Substitutions in a minibinder against cold shock protein CspA

The surface of cold shock protein CspA that this binder covers is an open face of beta sheet, with exposed aromatic side chains across the middle and charged residues around the rim. It is the face CspA uses to hold single-stranded nucleic acids. The binder is a helical miniprotein of 77 residues.

Target sequence: MATGTVKWFNSQKGFGFIQPDNGGPDVFVHISAVERAGMSDLREGQKISYEIETDRRSGKSSAGSLQAA

Starting design: SNLSFADEILLRRIFRLMFRQVLDVAREPEVRSREKIDHVADAIIGEYEDKYEGNPALAREIRLLEDRLTDSVYNAL

Predicted complex (target, then binder):
Amino acid sequence: MATGTVKWFNSQKGFGFIQPDNGGPDVFVHISAVERAGMSDLREGQKISYEIETDRRSGKSSAGSLQAA
Amino acid sequence: SNLSFADEILLRRIFRLMFRQVLDVAREPEVRSREKIDHVADAIIGEYEDKYEGNPALAREIRLLEDRLTDSVYNAL
């Protein structure tokens, strides 16, 4: 489990990025992960808890299992 | 190539659609790094792979466009 701050999210485009609290590169988040968490969007500056998920098809990592922090 | 002529034409149209979609997201200042554009391109490619899953040769060619899509969008900024 990790925590970070939503850097940018656009629900119309369906993507965003989270800045990890412990440093490192920004973490990609897709709107499907937001919807699975029962949320409609994320707001810039919002604190959020997440897990890193790896897409088996592409090998790319993204945020999932989102919770309000 | 492994594609029919019709699928070659369709692949070119798909590339143009994906390019427009990724470029639109990349106009956001927070997305303009090549690494972030690549993540967006991958997500959009995944949507098209799913749409064309009934045509595996086409779906494979769509996935193979990722580097070209990313580079093309990045160079257009």

Nothing here is measured in a lab: the structures are predictions, and every outcome is computed from them.

At the start, the binder's first helix and the following loop lie over target W8, K13, F15 and F17. Its second helix crosses target F15, F17 and F28 and runs past R57 and K60, which the third helix also approaches. Each trial alters the best design so far, called the template.

Trial 1 makes K36A+E47P in the second helix. Binder K36 rests on target F17 and forms a salt bridge with D26, but lies close to the like charge of K7, while binder E47 only grazes target H30. The pair scores far above the starting design and becomes the template. A36 keeps the F17 contact, and P47 has no lasting partner on the target. Binder E30 now hydrogen bonds to target W8 and lies against F17 and D26, although binder D24 loses its salt bridge to target K13. Trimming the lysine plausibly relieves repulsion and lets the loop settle, but the proline's share cannot be separated.

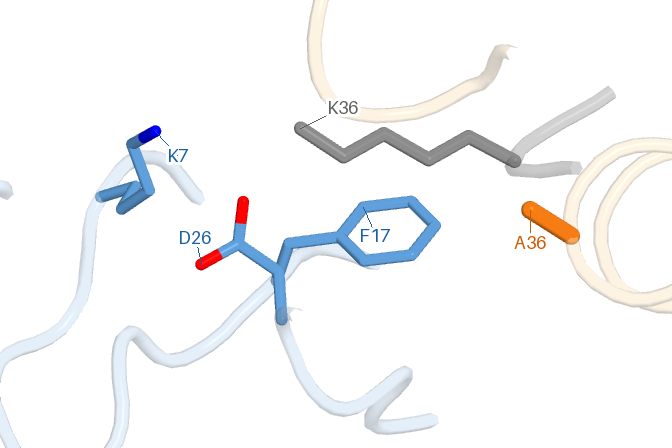
K36A beside target K7, F17 and D26, with the old side chain gray, the new one orange and target residues blue. Dashes in these pictures mark polar contacts in a single prediction; some don't hold up in repeat predictions, and the text doesn't count them.

Trial 2 is E28L, near the end of the first helix, where the glutamate leans on target W8. The calculation strongly disfavors it. Leucine still touches W8, but binder E30 loses a salt bridge to target K7. Acidic character near that lysine may matter more than extra hydrophobic surface.

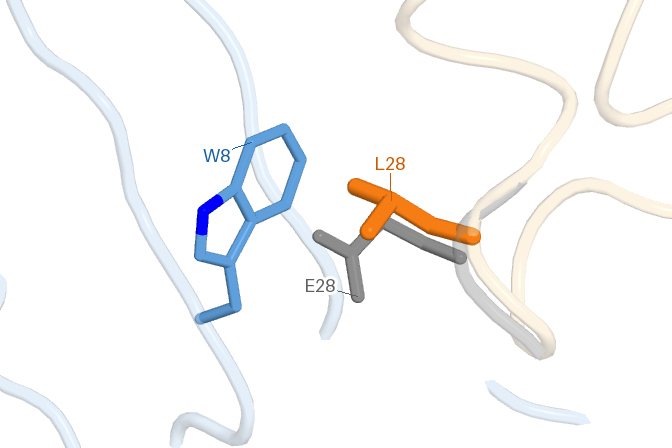
E28L next to target W8.

Trial 3 combines F15Y+H39N. The binder's own F15, in the first helix, makes no consistent contact with the target. H39, in the second, lies against target F28 and K60 and hydrogen bonds to the backbone of S61. This variant scores above the template and replaces it. Y15 stays clear of the target and N39 reproduces the histidine's interactions, so the contacts explain neither the gain nor which substitution supplies it.

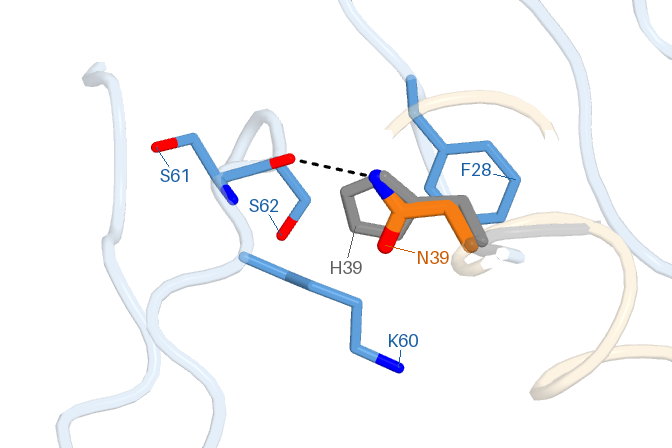
H39N among target F28, K60, S61 and S62.

Trial 4, I44V, shortens a second-helix side chain that touches target F15. It scores below the template. Valine no longer reaches the ring reliably, which suggests that isoleucine's extra carbon provides useful hydrophobic contact.

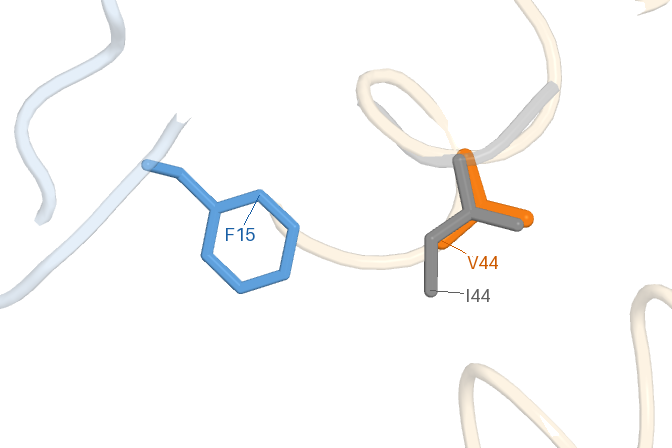
I44V next to target F15.

Trial 5 makes E35N+D38Y, early in the second helix. Both old residues lie against target K60, with D38 forming a salt bridge to it, and E35 also hydrogen bonds to the backbone of target S61. The pair is disfavored. N35 preserves the glutamate's contacts, while Y38 rests on target S58 and K60 with no charge to offer. The missing salt bridge is the likeliest cost, though neither substitution is tested alone.

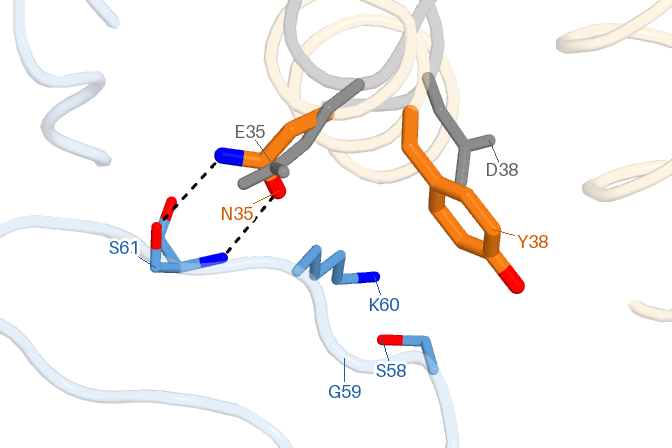
E35N+D38Y with target S58, G59, K60 and S61.

Trial 6 is E30N+E66D. In the binder's loop, E30 spans target K7, W8, F17 and D26, pairing with the lysine and hydrogen bonding to the tryptophan. From the third helix, E66 forms a salt bridge with target K60. The result scores far below the template. N30 gains a hydrogen bond to D26 but gives up both aromatic contacts and the salt bridge, and D66 falls out of touch with K60. Both side chains are shorter, so lost reach at either site could be responsible.

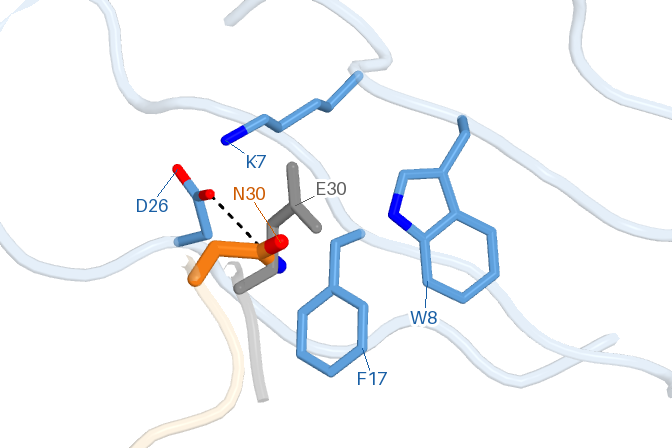
E30N with target K7, W8, F17 and D26.

Trial 7 puts N39Y+V40L in the second helix. Binder N39 contacts target F28, K60 and the S61 backbone, and binder V40 sits on target F15 and F17. The calculation disfavors this by a wide margin. It cannot place the binder reliably, so there are no new contacts to read. Added bulk may hold the helix off the sheet.

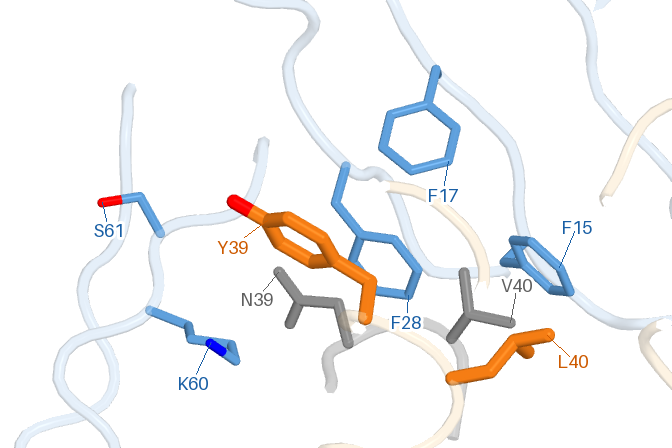
N39Y+V40L with target F15, F17, F28, K60 and S61.

Trial 8 makes V25E+A43Q. In the first helix, V25 nestles among target W8, K13 and F15, and in the second, A43 touches that same F15. The variant scores far below the template. E25 forms a salt bridge with K13 but leaves W8, and Q43 shifts to target F28 and H30, hydrogen bonding to the histidine. Binder V40 also loses target F17, and binder I44 loses target F15. The new polar interactions apparently do not make up for the disturbed packing on the rings.

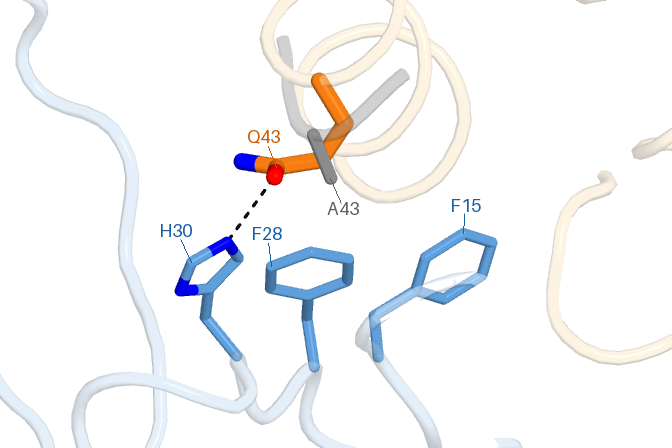
A43Q with target F15, F28 and H30.

Trial 9 is E35L+V40I. Binder E35 touches target K60 and bonds to the S61 backbone, while V40 covers target F15 and F17. The pair is heavily disfavored, and no dependable complex emerges. Leucine's side chain cannot hydrogen bond and isoleucine may crowd the rings, but this trial cannot tell those effects apart.

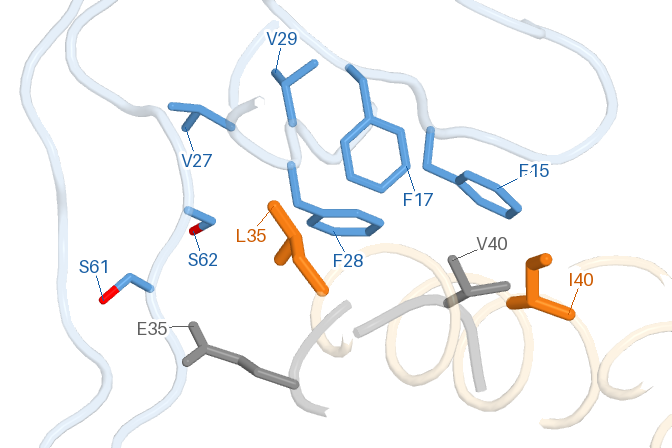
E35L+V40I laid onto the earlier design's pose, with target F15, F17, F28 and S61 among the residues drawn.

Trial 10, V25M+V40W, enlarges the binder valine that meets target W8, K13 and F15, along with the one over target F15 and F17. It scores far below the template, with the binder's position unresolved. A fairly flat sheet probably offers no pocket for a tryptophan, and the methionine's part is unknown.

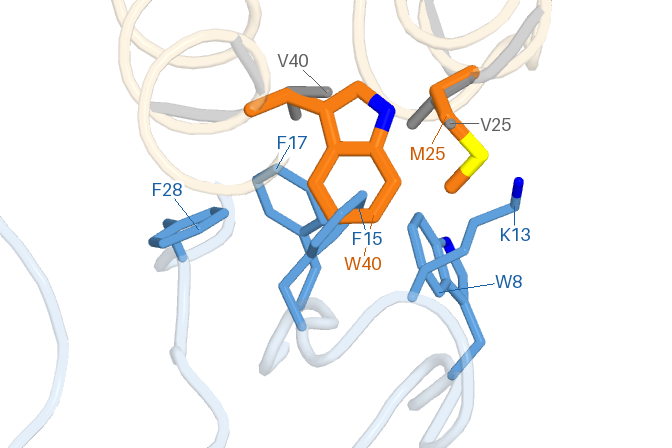
V25M+V40W superposed on the earlier design's pose, with target W8, K13, F15, F17 and F28.

Trial 11 makes V40I+D42A, changing the valine on target F15 and F17 and a second-helix aspartate that pairs with target K60. The calculation strongly disfavors the combination and finds no convincing docking. Alanine cannot form the salt bridge, but the isoleucine shared with trial 9 is also a suspect.

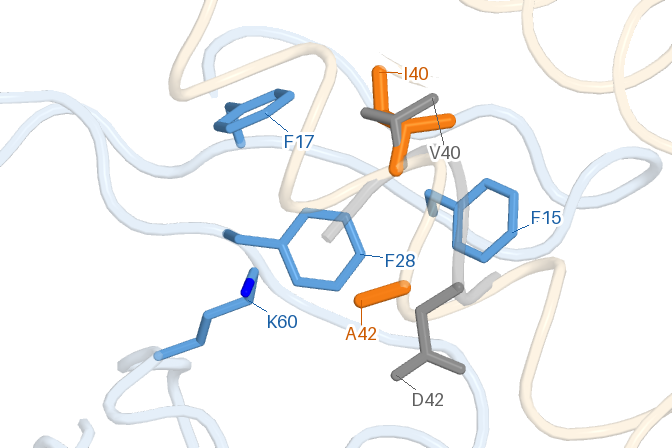
V40I+D42A with target F15, F17, F28 and K60.

Trial 12 is E30R+V40R. Binder E30 pairs with target K7 and hydrogen bonds to W8, though it sits near the like charge of D26, and V40 lies on target F15 and F17. This scores far below the template, and the predicted arrangement is too uncertain to interpret. One arginine would presumably face a lysine, and the other would bury a bulky charged group in a tight space.

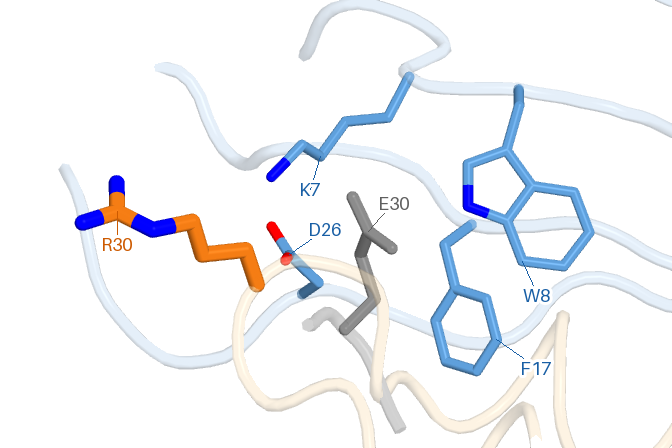
E30R laid onto the earlier design's pose, with target K7, W8, F17 and D26.

Trial 13, E28D, shortens the binder glutamate on target W8 while keeping its charge. It is disfavored. D28 leaves W8, comes near the negative target D26 and forms a salt bridge with target K7, which binder E30 loses. Both substitutions tried at position 28 thus cost E30 that pairing, and aspartate may do less harm than leucine because it supplies a replacement.

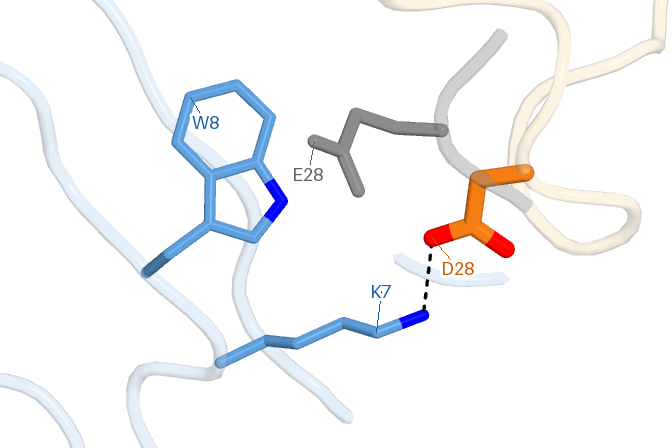
E28D with target K7 and W8.

Trial 14 makes A43E, where the binder's alanine touches target F15. The variant scores far below the template and has no trustworthy placement. Together with the glutamine of trial 8, this suggests that a long polar side chain fits poorly where the helix passes close to the rings.

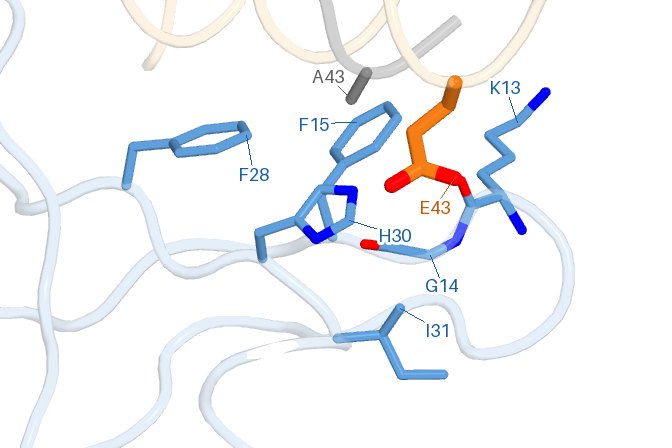
A43E superposed on the earlier design's pose, with target residues including K13, F15, F28 and H30.

Trial 15 is N39H+D42N. Binder N39 touches target F28, K60 and the S61 backbone, and D42 pairs with that lysine. The calculation strongly disfavors the pair, leaving the docking uncertain. Histidine at 39 was compatible with a well-defined complex in earlier templates, so neutralizing D42, alone or together with this reversal, probably contributes.

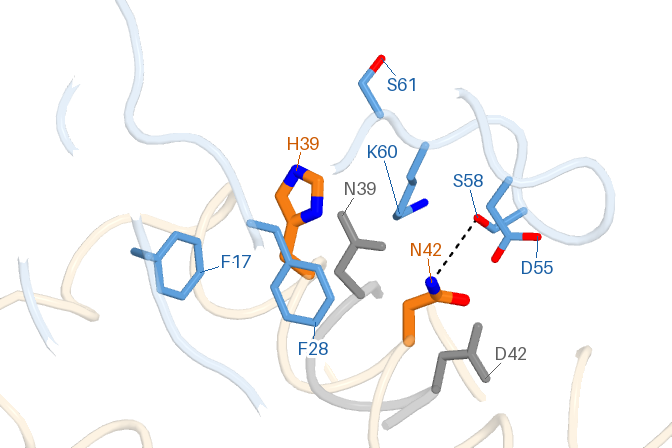
N39H+D42N with target F17, F28, D55, S58, K60 and S61.

Trial 16 makes V40I by itself, adding a carbon to the side chain on target F15 and F17. It scores far below the template. Isoleucine still touches both rings, but binder E30 comes away from target D26 and binder E35 from target K60, as though the helix were wedged outward. This substitution could account for the losses in trials 9 and 11, which therefore say little about E35L or D42A.

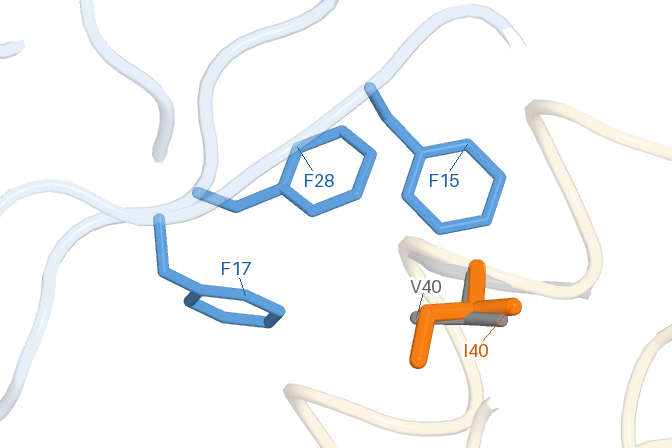
V40I with target F15, F17 and F28.

Trial 17 is P29Y, at the end of the first helix, where the proline has no persistent contact with the target. The calculation favors it, and it becomes the template. Y29 lies against target W8 and hydrogen bonds to N10. Binder V31 regains the contact with W8 that it lost in trial 1, while binder E28 leaves W8 and E30 loses its salt bridge to target K7. Better cover for the tryptophan, with a hydrogen bond alongside, seems to outweigh those losses.

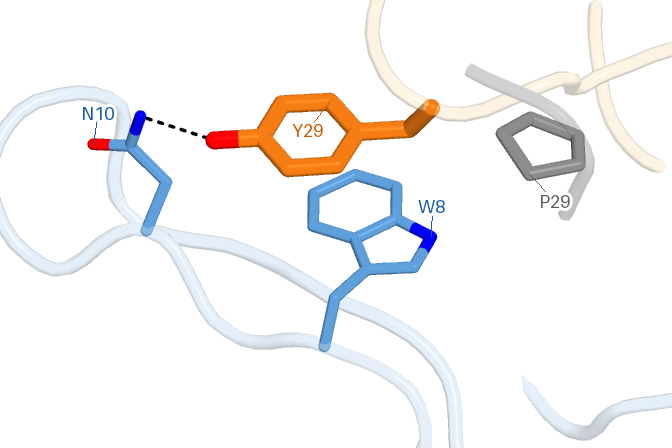
P29Y with target W8 and N10, the old binder laid onto the new pose.

The best design carries F15Y+P29Y+K36A+H39N+E47P. It scores far above the starting design, and its interface is predicted with confidence.

Final design: SNLSFADEILLRRIYRLMFRQVLDVAREYEVRSREAIDNVADAIIGPYEDKYEGNPALAREIRLLEDRLTDSVYNAL

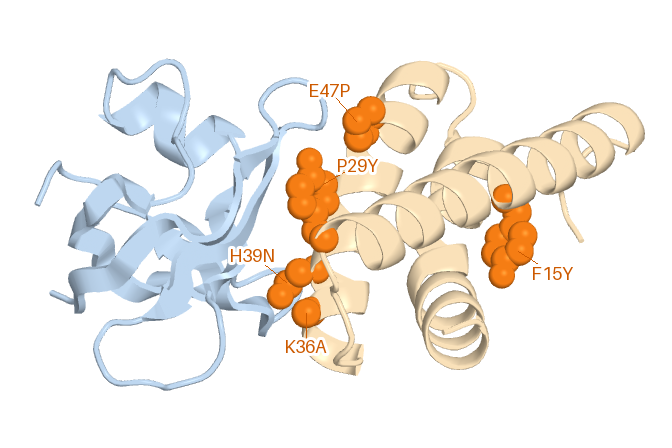
The whole final complex, with the target pale blue, the binder pale orange and side chains that differ from the start as orange spheres.

On this face of CspA, the predictions favor compact nonpolar side chains fitted closely over target W8, F15 and F17. Binder V25, V31, A36, V40, A43 and I44 supply them, and size appears to matter in both directions: position 40 prefers valine to isoleucine, while position 44 prefers the reverse. At the edges of the aromatic patch, tyrosine at binder position 29 is favored beside target W8 and N10, and binder N39 covers target F28. N39 and A36 each arrive with another substitution, so their individual value is less certain.

Around the rim, the predictions favor keeping acidic residues at binder positions 38, 42 and 66 near target K60, although that evidence comes from paired substitutions. Glutamates at binder 28 and 30 also fare better than their replacements, but are tested only before Y29 rearranges that corner. The things to avoid are extra bulk at binder position 40, long polar side chains at 43 and, more tentatively, positive charge near target K7 or any new polar contact made at the expense of packing on the central rings.